# Side-chain swaps in a minibinder against a Streptomyces peptidoglycan-binding domain-containing protein

The starting design is an 85-residue helical minibinder that lies against its target mainly through its fourth and fifth helices and the loop between them. The target is a peptidoglycan-binding domain-containing protein from Streptomyces, possibly represented here by a single domain. All structures and binding outcomes described below are computed predictions, and none has been measured in an assay.

Target sequence: MKTIRLPRVKAAVVTAGLAATLLGGTVVNAPTASAATPTCSKFKKVANGTNSYAWVPASSAGSTACQLTTGNSSTAVSTLQFTLNKCYGPERGNSGWNLGIDITVDGEFGSQTKSALKKVQQALKDSGYYDGAVDGIYGPKTSRAMHHRQYYQSNNRFDSCFRVLA

Starting binder sequence: MSIEEIEKLKKELIELAREEGADEEVEFIESIDVKKLRSKYKNRDERYEITERFVEKFADDAESFKVVKAFLKFMAEIDKFYRKQ

Modelled complex:
């Protein structure tokens, strides 16, 4: 079943609303997310202008307003771990911050990830980009404040670390 | 984990990917030469880039990621092994 990689996004965008409308007599959209902040469970490309994108954790509904915390296990967690290393470790390129972060990327939100995130939250707070708690929880405020790994759309090469949701 | 145990983990990962019908993932995993991914600082970017390429290429936006999760564990054990060299 997973041997063929279809373009993930373009066909699905067109058909999502139509599926709900075409099923004769029932116009029940999929349940909207509840008022509670959903868990991030995957990742998505977030466009930055016409030529760039950044990888950002997202909920199953595609919202970047989602949460990750100790015990979570998903590709959303691995996306966060890549960003922590790339944008806040020694290999951050010219646009990130070297906070000495060098953690295992395993898709499991454990103590390494929590500790690294607290360092990032504190640095973002000290810089005026973040006004939330330094609690090691990746939530919507942290997501908006953080730099994310940005790439060129034309060749998928790393460009910079950029606060795409700010 | 020793290098021999990591090679065994690679074989188990390939078998899992085959069971899931993930032939392109098998080819990707088979191309990884564990013994040539040495050095914490010399090849660390390479290990991360390999891992990132795999996730980008093969992770669906589905919530289940059995093969991808096993791959992440495999690459993490390689990284742990070589960070102690």
């Amino acid at each position: 079943m997973k041997t063929i990689r279809l373009p993930r996004v373009k066909a699905a965008v067109v058909t999502a609303g139509l599926a709900a409308t075409l099923l004769g007599g029932t116009v029940v959209n999929a349940p909207t997310a509840s008022a509670a902040t959903p868990t991030c469970s995957k990742f998505k490309k977030v466009a930055n202008g016409t030529n760039s994108y950044a990888w950002v954790p997202a909920s199953s509904a595609g919202s970047t307003a989602c949460q990750l915390t100790t015990g979570n296990s998903s590709t959303a967690v691995s996306t966060l771990q890549f960003t922590l290393n790339k944008c806040y470790g020694p290999e951050r390129g010219n646009s990130g911050w070297n906070l000495g972060i060098d953690i295992t990327v395993d898709g499991e939100f454990g103590s390494q990830t929590k500790s690294a995130l607290k360092k990032v939250q504190q640095a973002l707070k000290d810089s005026g980009y973040y006004d939330g708690a330094v609690d090691g929880i990746y939530g919507p405020k942290t997501s908006r404040a953080m730099h994310h790994r940005q790439y060129y759309q034309s060749n998928n090469r790393f460009d910079s670390c950029f606060r795409v949701l700010a | 984990m020793s290098i021999e145990e990591i090679e065994k983990l690679k074989k188990e990962l390939i078998e899992l990917a085959r069971e899931e019908g993930a032939d392109e993932e098998v080819e990707f995993i088979e191309s990884i030469d564990v013994k040539k991914l040495r050095s914490k600082y010399k090849n660390r970017d390479e290990r991360y880039e390999i891992t990132e390429r795999f996730v980008e290429k093969f992770a669906d936006d589905a919530e289940s990621f059995k093969v991808v999760k096993a791959f992440l564990k495999f690459m993490a054990e390689i990284d742990k092994f070589y960070r102690k060299q």

On binder helix 4, T51 and E52 rest against target F82, V55 meets target F43, and E56 lies against target W55. Binder E52 also forms a salt bridge with target R149 and a hydrogen bond with target Y151. In the following loop, A59 touches target F43. On helix 5, F65 covers target S73 to T75, K69 pairs with target E108, and L72 meets target D106. Further salt bridges join binder R44 and R83 to target D102, and binder E25 to target R5.

Each mutant is made from, and compared with, the best design so far, called the parent.

## S64G

Binder S64, in helix 5, has no lasting contact with the target, and glycine removes its side chain. The prediction for S64G is a probable wash. G64 makes no steady contact either, which suggests that the serine hydroxyl adds little to the interface. The starting design remains the parent.

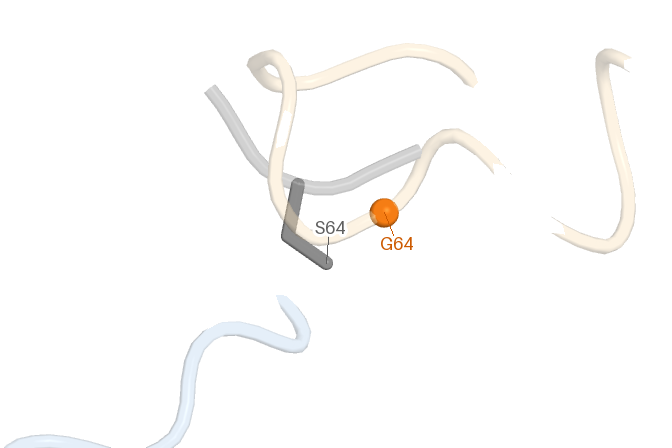
The S64G site, with the old side chain in gray and the new in orange; target residues, blue in the close-ups, are too distant to be drawn here. Dashes in these pictures mark polar contacts in a single prediction; only those that persist from model to model count as bonds in the text.

## E25A

Binder E25, in helix 2, forms a salt bridge with target R5, and alanine takes away its charge. Engineered into the parent, E25A is predicted to preserve binding. A25 has no steady partner, but the binder shifts, bringing its D60 against target K42 and its F65 against target G107, while its D79 approaches the like-charged target D102. The salt bridge may be worth little, or the new contacts may offset its loss. The swap is not kept.

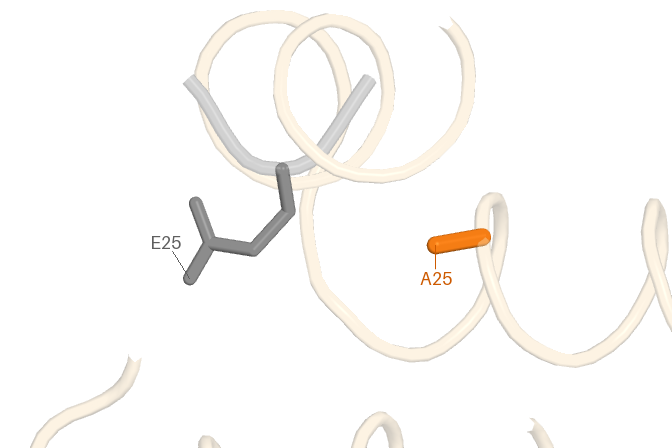
The E25A site, with the old binder superimposed on the new pose and no target residue near enough to be drawn.

## E25Y

This mutant replaces the same glutamate, the partner of target R5, with a bulky, neutral tyrosine. The variant is expected to associate about as readily as the parent. The binder moves, Y25 finds no stable contact, and binder R44 loses its salt bridge with target E91. An aromatic ring can stack on an arginine, but no such pairing persists here. The parent is unchanged.

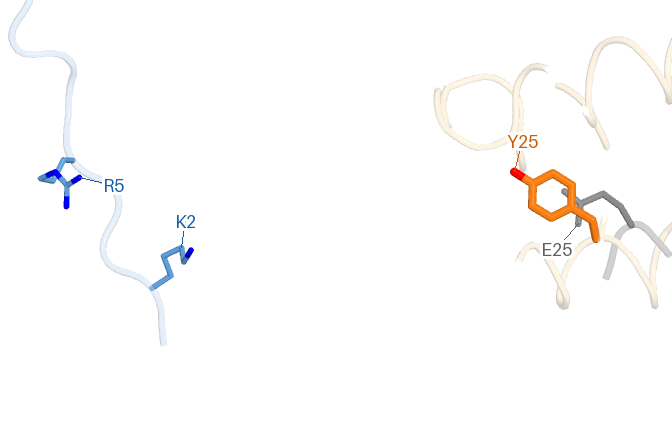
The E25Y swap, shown with target K2 and R5.

## E25D

Aspartate retains the charge with which binder E25 engages target R5, on a side chain one carbon shorter. Carrying E25D, the binder is predicted to attach with about equal firmness. D25 keeps the salt bridge in a shifted pose. Since alanine, tyrosine and aspartate all fare much like glutamate, this ion pair appears dispensable. E25 stays in place.

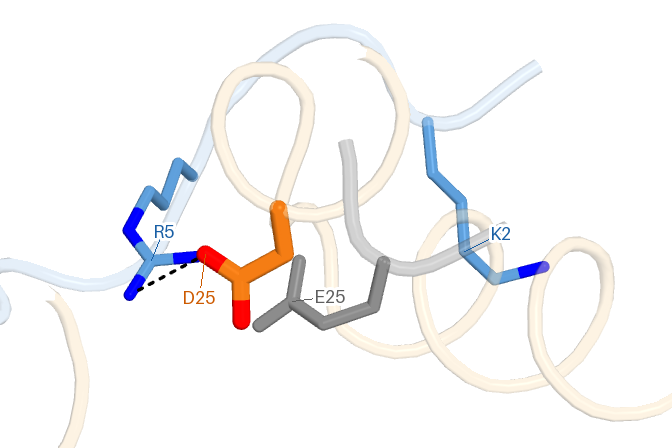
The E25D swap, shown with target K2 and R5.

## E52K

Binder E52 lies against target F82 and bonds with target R149 and Y151, and lysine reverses its charge. The computed outcome for E52K is a probable impairment. The binder shifts, and K52 gives up those partners to lie against target W55, while binder R83 gains packing with target D102. Repulsion from target R149 plausibly keeps the lysine out of the site that glutamate occupies, with little gained in exchange. The swap is discarded.

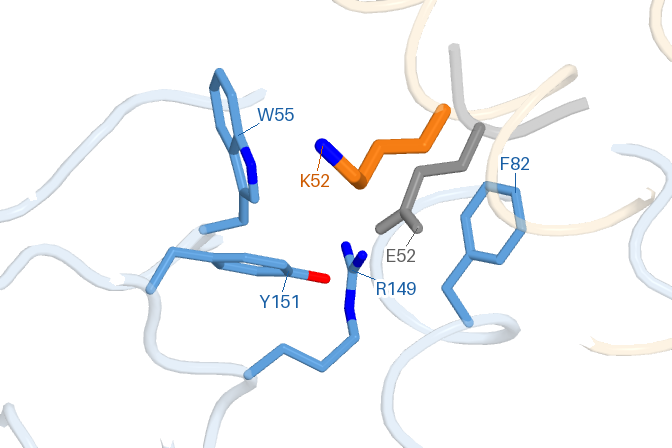
The E52K swap among target W55, F82, R149 and Y151.

## A22L+D45R

Binder A22 is a loop residue without a steady target contact, and binder D45, in helix 4, sits near the like-charged target E91. Introduced together, A22L+D45R loosen the predicted binding. L22 only grazes target R5, R45 scarcely reaches target E91, and binder A59 gains contact with target T75. Reversing the charge could in principle turn repulsion into a salt bridge, but none forms. The contacts do not explain the decline, and neither swap can be blamed alone. Both are dropped.

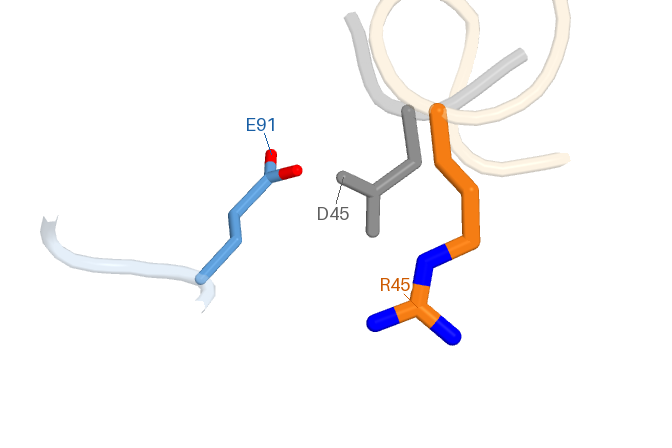
The D45R swap, shown with target E91.

## T51S

Binder T51, in helix 4, rests against target F82, and serine keeps its hydroxyl while shedding its methyl group. This variant is predicted to associate more readily than the parent. S51 still touches F82, and the binder settles into a new position in which its A59 reaches target T75. The smaller side chain may let the helix seat more comfortably. The T75 contact is unlikely to be the whole explanation, since it also appears with A22L+D45R. The T51S mutant becomes the parent.

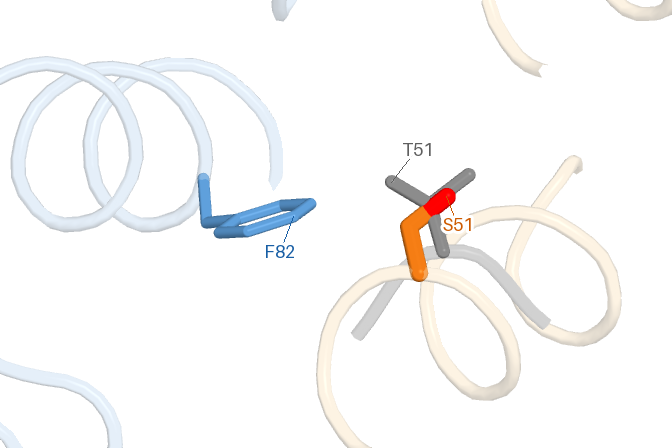
The T51S swap beside target F82.

## E52F+R83N

In the new parent, binder E52 still engages target F82, R149 and Y151, and binder R83, in helix 5, forms a salt bridge with target D102. Carrying E52F+R83N, the binder is expected to attach less firmly. The pose changes, F52 lies against target W55 alone, and N83 has no lasting partner. Like lysine, phenylalanine leaves the glutamate's contacts unreplaced, although the lost bridge to D102 could also account for the decline. Neither swap is retained.

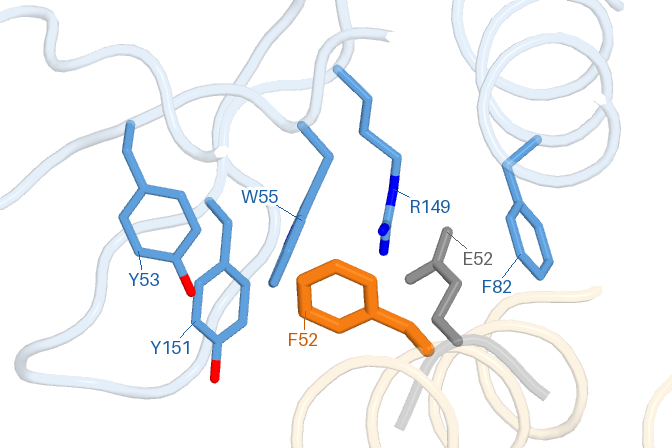
The E52F swap among target Y53, W55, F82, R149 and Y151.

## A59G

Binder A59, in the loop between helices 4 and 5, now touches target F43 and T75, and glycine removes its methyl group. In the prediction, A59G is a probable improvement. The binder shifts, and a hydrogen bond from the G59 backbone to target T75 replaces the alanine's packing. Glycine is small and allows backbone angles that other residues disfavor, so it probably lets the loop approach closely enough to bond. The swap joins T51S in the parent.

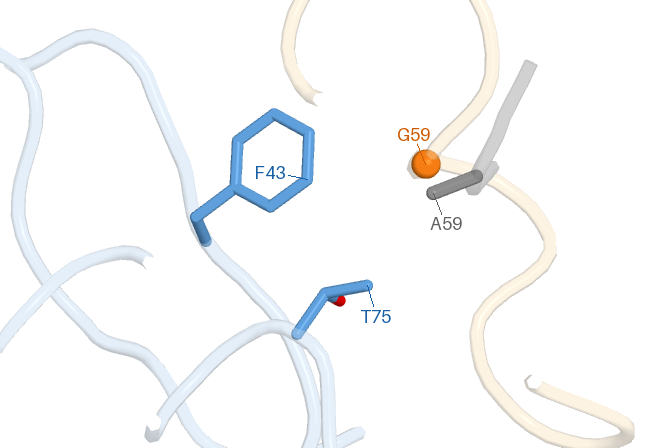
The A59G swap, shown with target F43 and T75.

## E52W+D60Q

Binder E52 retains its contacts with target F82, R149 and Y151, while the binder loop residue D60 only brushes target F43. Engineered into the parent, E52W+D60Q tighten the predicted binding by a large margin.

W52 loses the glutamate's polar bonds but nestles among target F43, W55, T79, F82 and R149. Q60 lies against target F43 and hydrogen-bonds to its backbone. Elsewhere, binder R44 gains packing with target D102, and binder L72 with target F82. The broad indole seems able to span this largely aromatic site, reaching W55 while holding on to F82 and R149, which neither lysine nor phenylalanine does in the earlier parents. Glutamine, longer than aspartate and able to donate a side-chain hydrogen bond, may secure the neighboring target strand. Neither swap is tested alone, so the gain belongs to the pair, and both are carried forward.

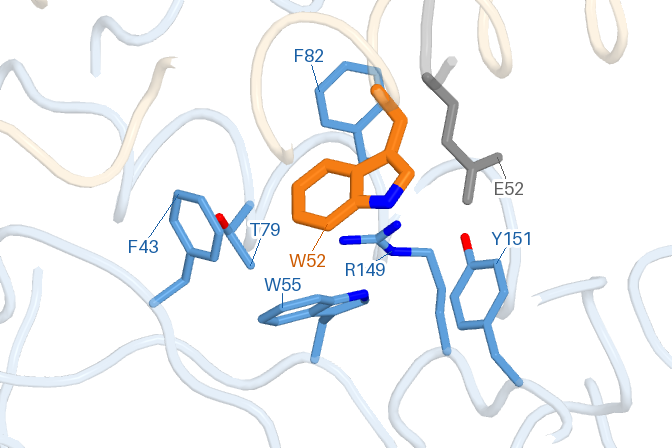
The E52W swap among target F43, W55, T79, F82, R149 and Y151.

## R44M

Binder R44, in helix 4, lies along target D102 and forms a salt bridge with it. Methionine is also long, but uncharged. The variant is modelled to associate about as readily as the parent. M44 makes no steady contact, and binder Y48 loses its packing against target N85. These interactions apparently contribute little, perhaps because binder R83 also pairs with D102. The parent keeps R44.

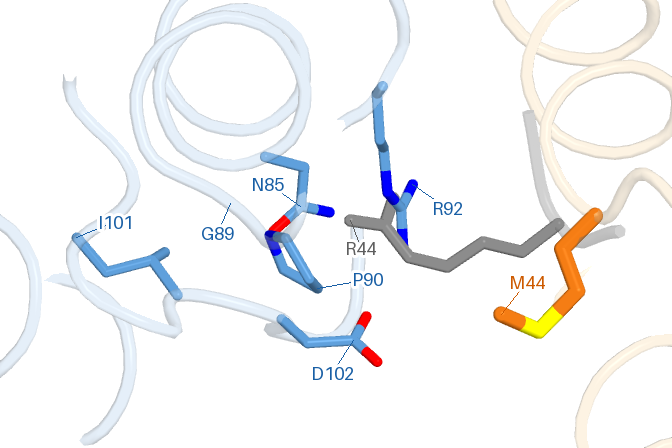
The R44M swap, shown with target N85, G89, P90, R92, I101 and D102.

## F65Y

Binder F65, in helix 5, covers target S73, S74, T75 and G107, and tyrosine adds a hydroxyl to its ring. With F65Y, the binder is predicted to hold on with much the same firmness. Y65 still covers S73 to T75, and it hydrogen-bonds to S73 and to the backbone of S74 and G107, while binder L72 loses touch with target V105. The new bonds may only repay that loss and the cost of stripping water from the polar groups. The swap is not adopted.

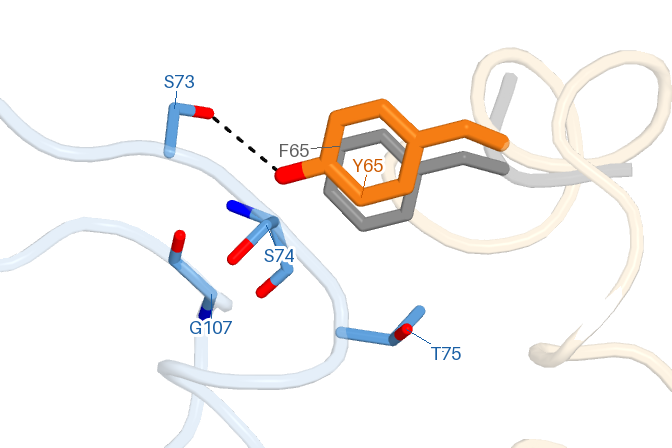
The F65Y swap beside target S73, S74, T75 and G107.

## E56Y+L72M

Binder E56, in helix 4, lies against target W55, and binder L72, in helix 5, touches target F82, V105 and D106. The prediction for E56Y+L72M is a probable impairment, and a large one. Y56 meets target F43 and W55, while M72 keeps V105 and D106 but exchanges F82 for target S78. Binder W52 loses contact with target T79, and binder R53 loses its hydrogen bond to the backbone of target N156. The tyrosine may crowd W52, whose partners it shares, or the methionine may fit less well than leucine. The two effects cannot be separated, and both swaps are discarded.

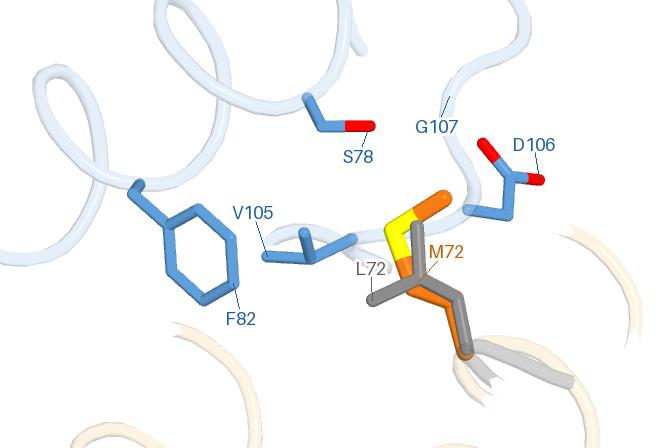
The L72M swap among target S78, F82, V105, D106 and G107.

## L72H

Here binder L72 alone is changed, placing a polar ring where leucine meets target F82, V105 and D106. Built into the parent, L72H is computed to preserve binding. H72 keeps these neighbors and adds a hydrogen bond to target S78. The site is partly polar, which may explain why it accepts histidine about as well as leucine. The parent retains L72.

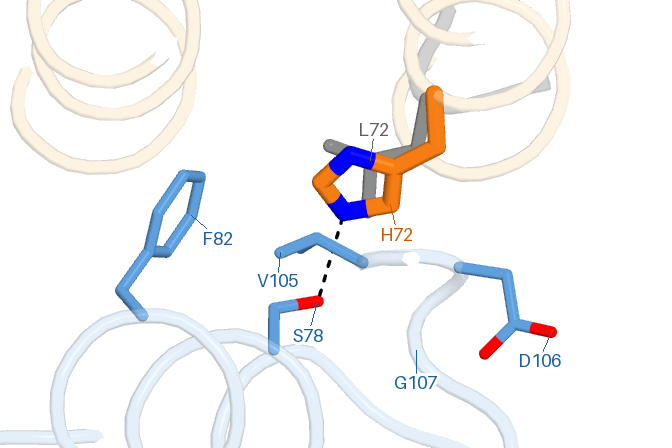
The L72H swap among target S78, F82, V105, D106 and G107.

## E63Q

Binder E63, in helix 5, leans on target R8, and glutamine keeps its shape without its charge. The variant is expected to associate about as readily as the parent. Q63 rests against target K10 instead. The easy exchange of partners suggests a loose contact that depends little on charge, and the swap is not kept.

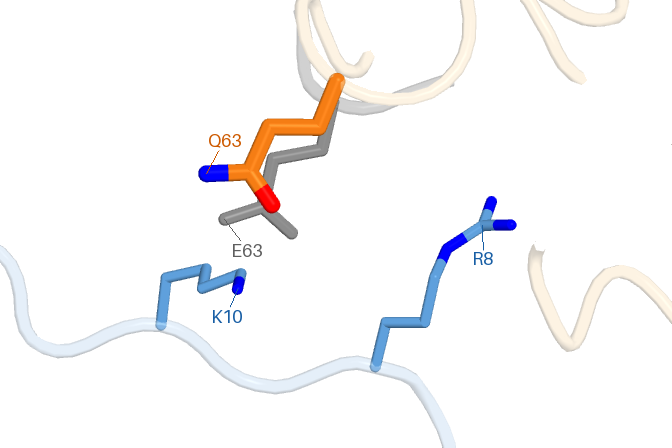
The E63Q swap, shown with target R8 and K10.

## T51S+E52W+A59G+D60Q

The best design overall carries T51S+E52W+A59G+D60Q. It is predicted to bind far better than the starting design, and its interface is modelled with confidence.

Final binder sequence: MSIEEIEKLKKELIELAREEGADEEVEFIESIDVKKLRSKYKNRDERYEISWRFVEKFGQDAESFKVVKAFLKFMAEIDKFYRKQ

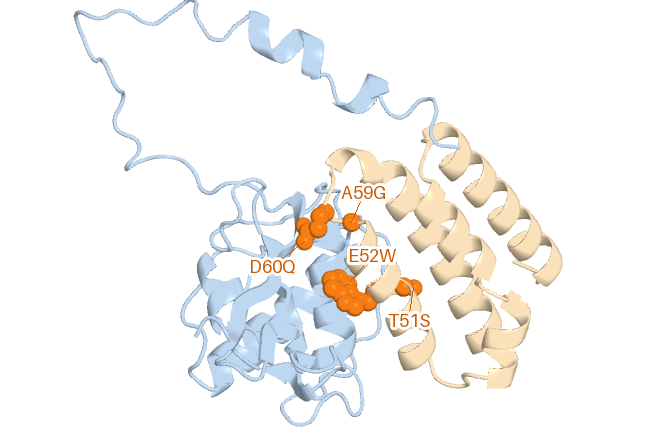
The whole final complex, with the target in pale blue, the binder in pale orange and the side chains that differ from the start as orange spheres.

## What the predictions favor against this target

The predictions favor a binder whose helix 4 and following loop fit closely over the target's aromatic surface of F43, W55 and F82. The largest gain comes from a tryptophan at binder position 52 that spans this surface, together with a glutamine at 60 that bonds to the backbone of target F43. Small residues are favored nearby: serine at 51, against target F82, and glycine at 59, whose backbone bonds to target T75. Binder V55, never varied, completes this patch.

On helix 5, phenylalanine and tyrosine serve about equally at position 65, as do leucine and histidine at 72, so extra hydrogen bonds there bring no clear predicted gain. Binder positions 25, 44, 63 and 64 tolerate the swaps tried, even where a salt bridge is lost.

The predictions disfavor lysine at binder position 52 and, by inference, other side chains there that give up target F82 and R149 for W55 alone. They also disfavor A22L+D45R, E52F+R83N and especially E56Y+L72M, each judged only as a pair. That last result advises caution in adding bulk beside binder W52 or in giving up the contact between binder position 72 and target F82.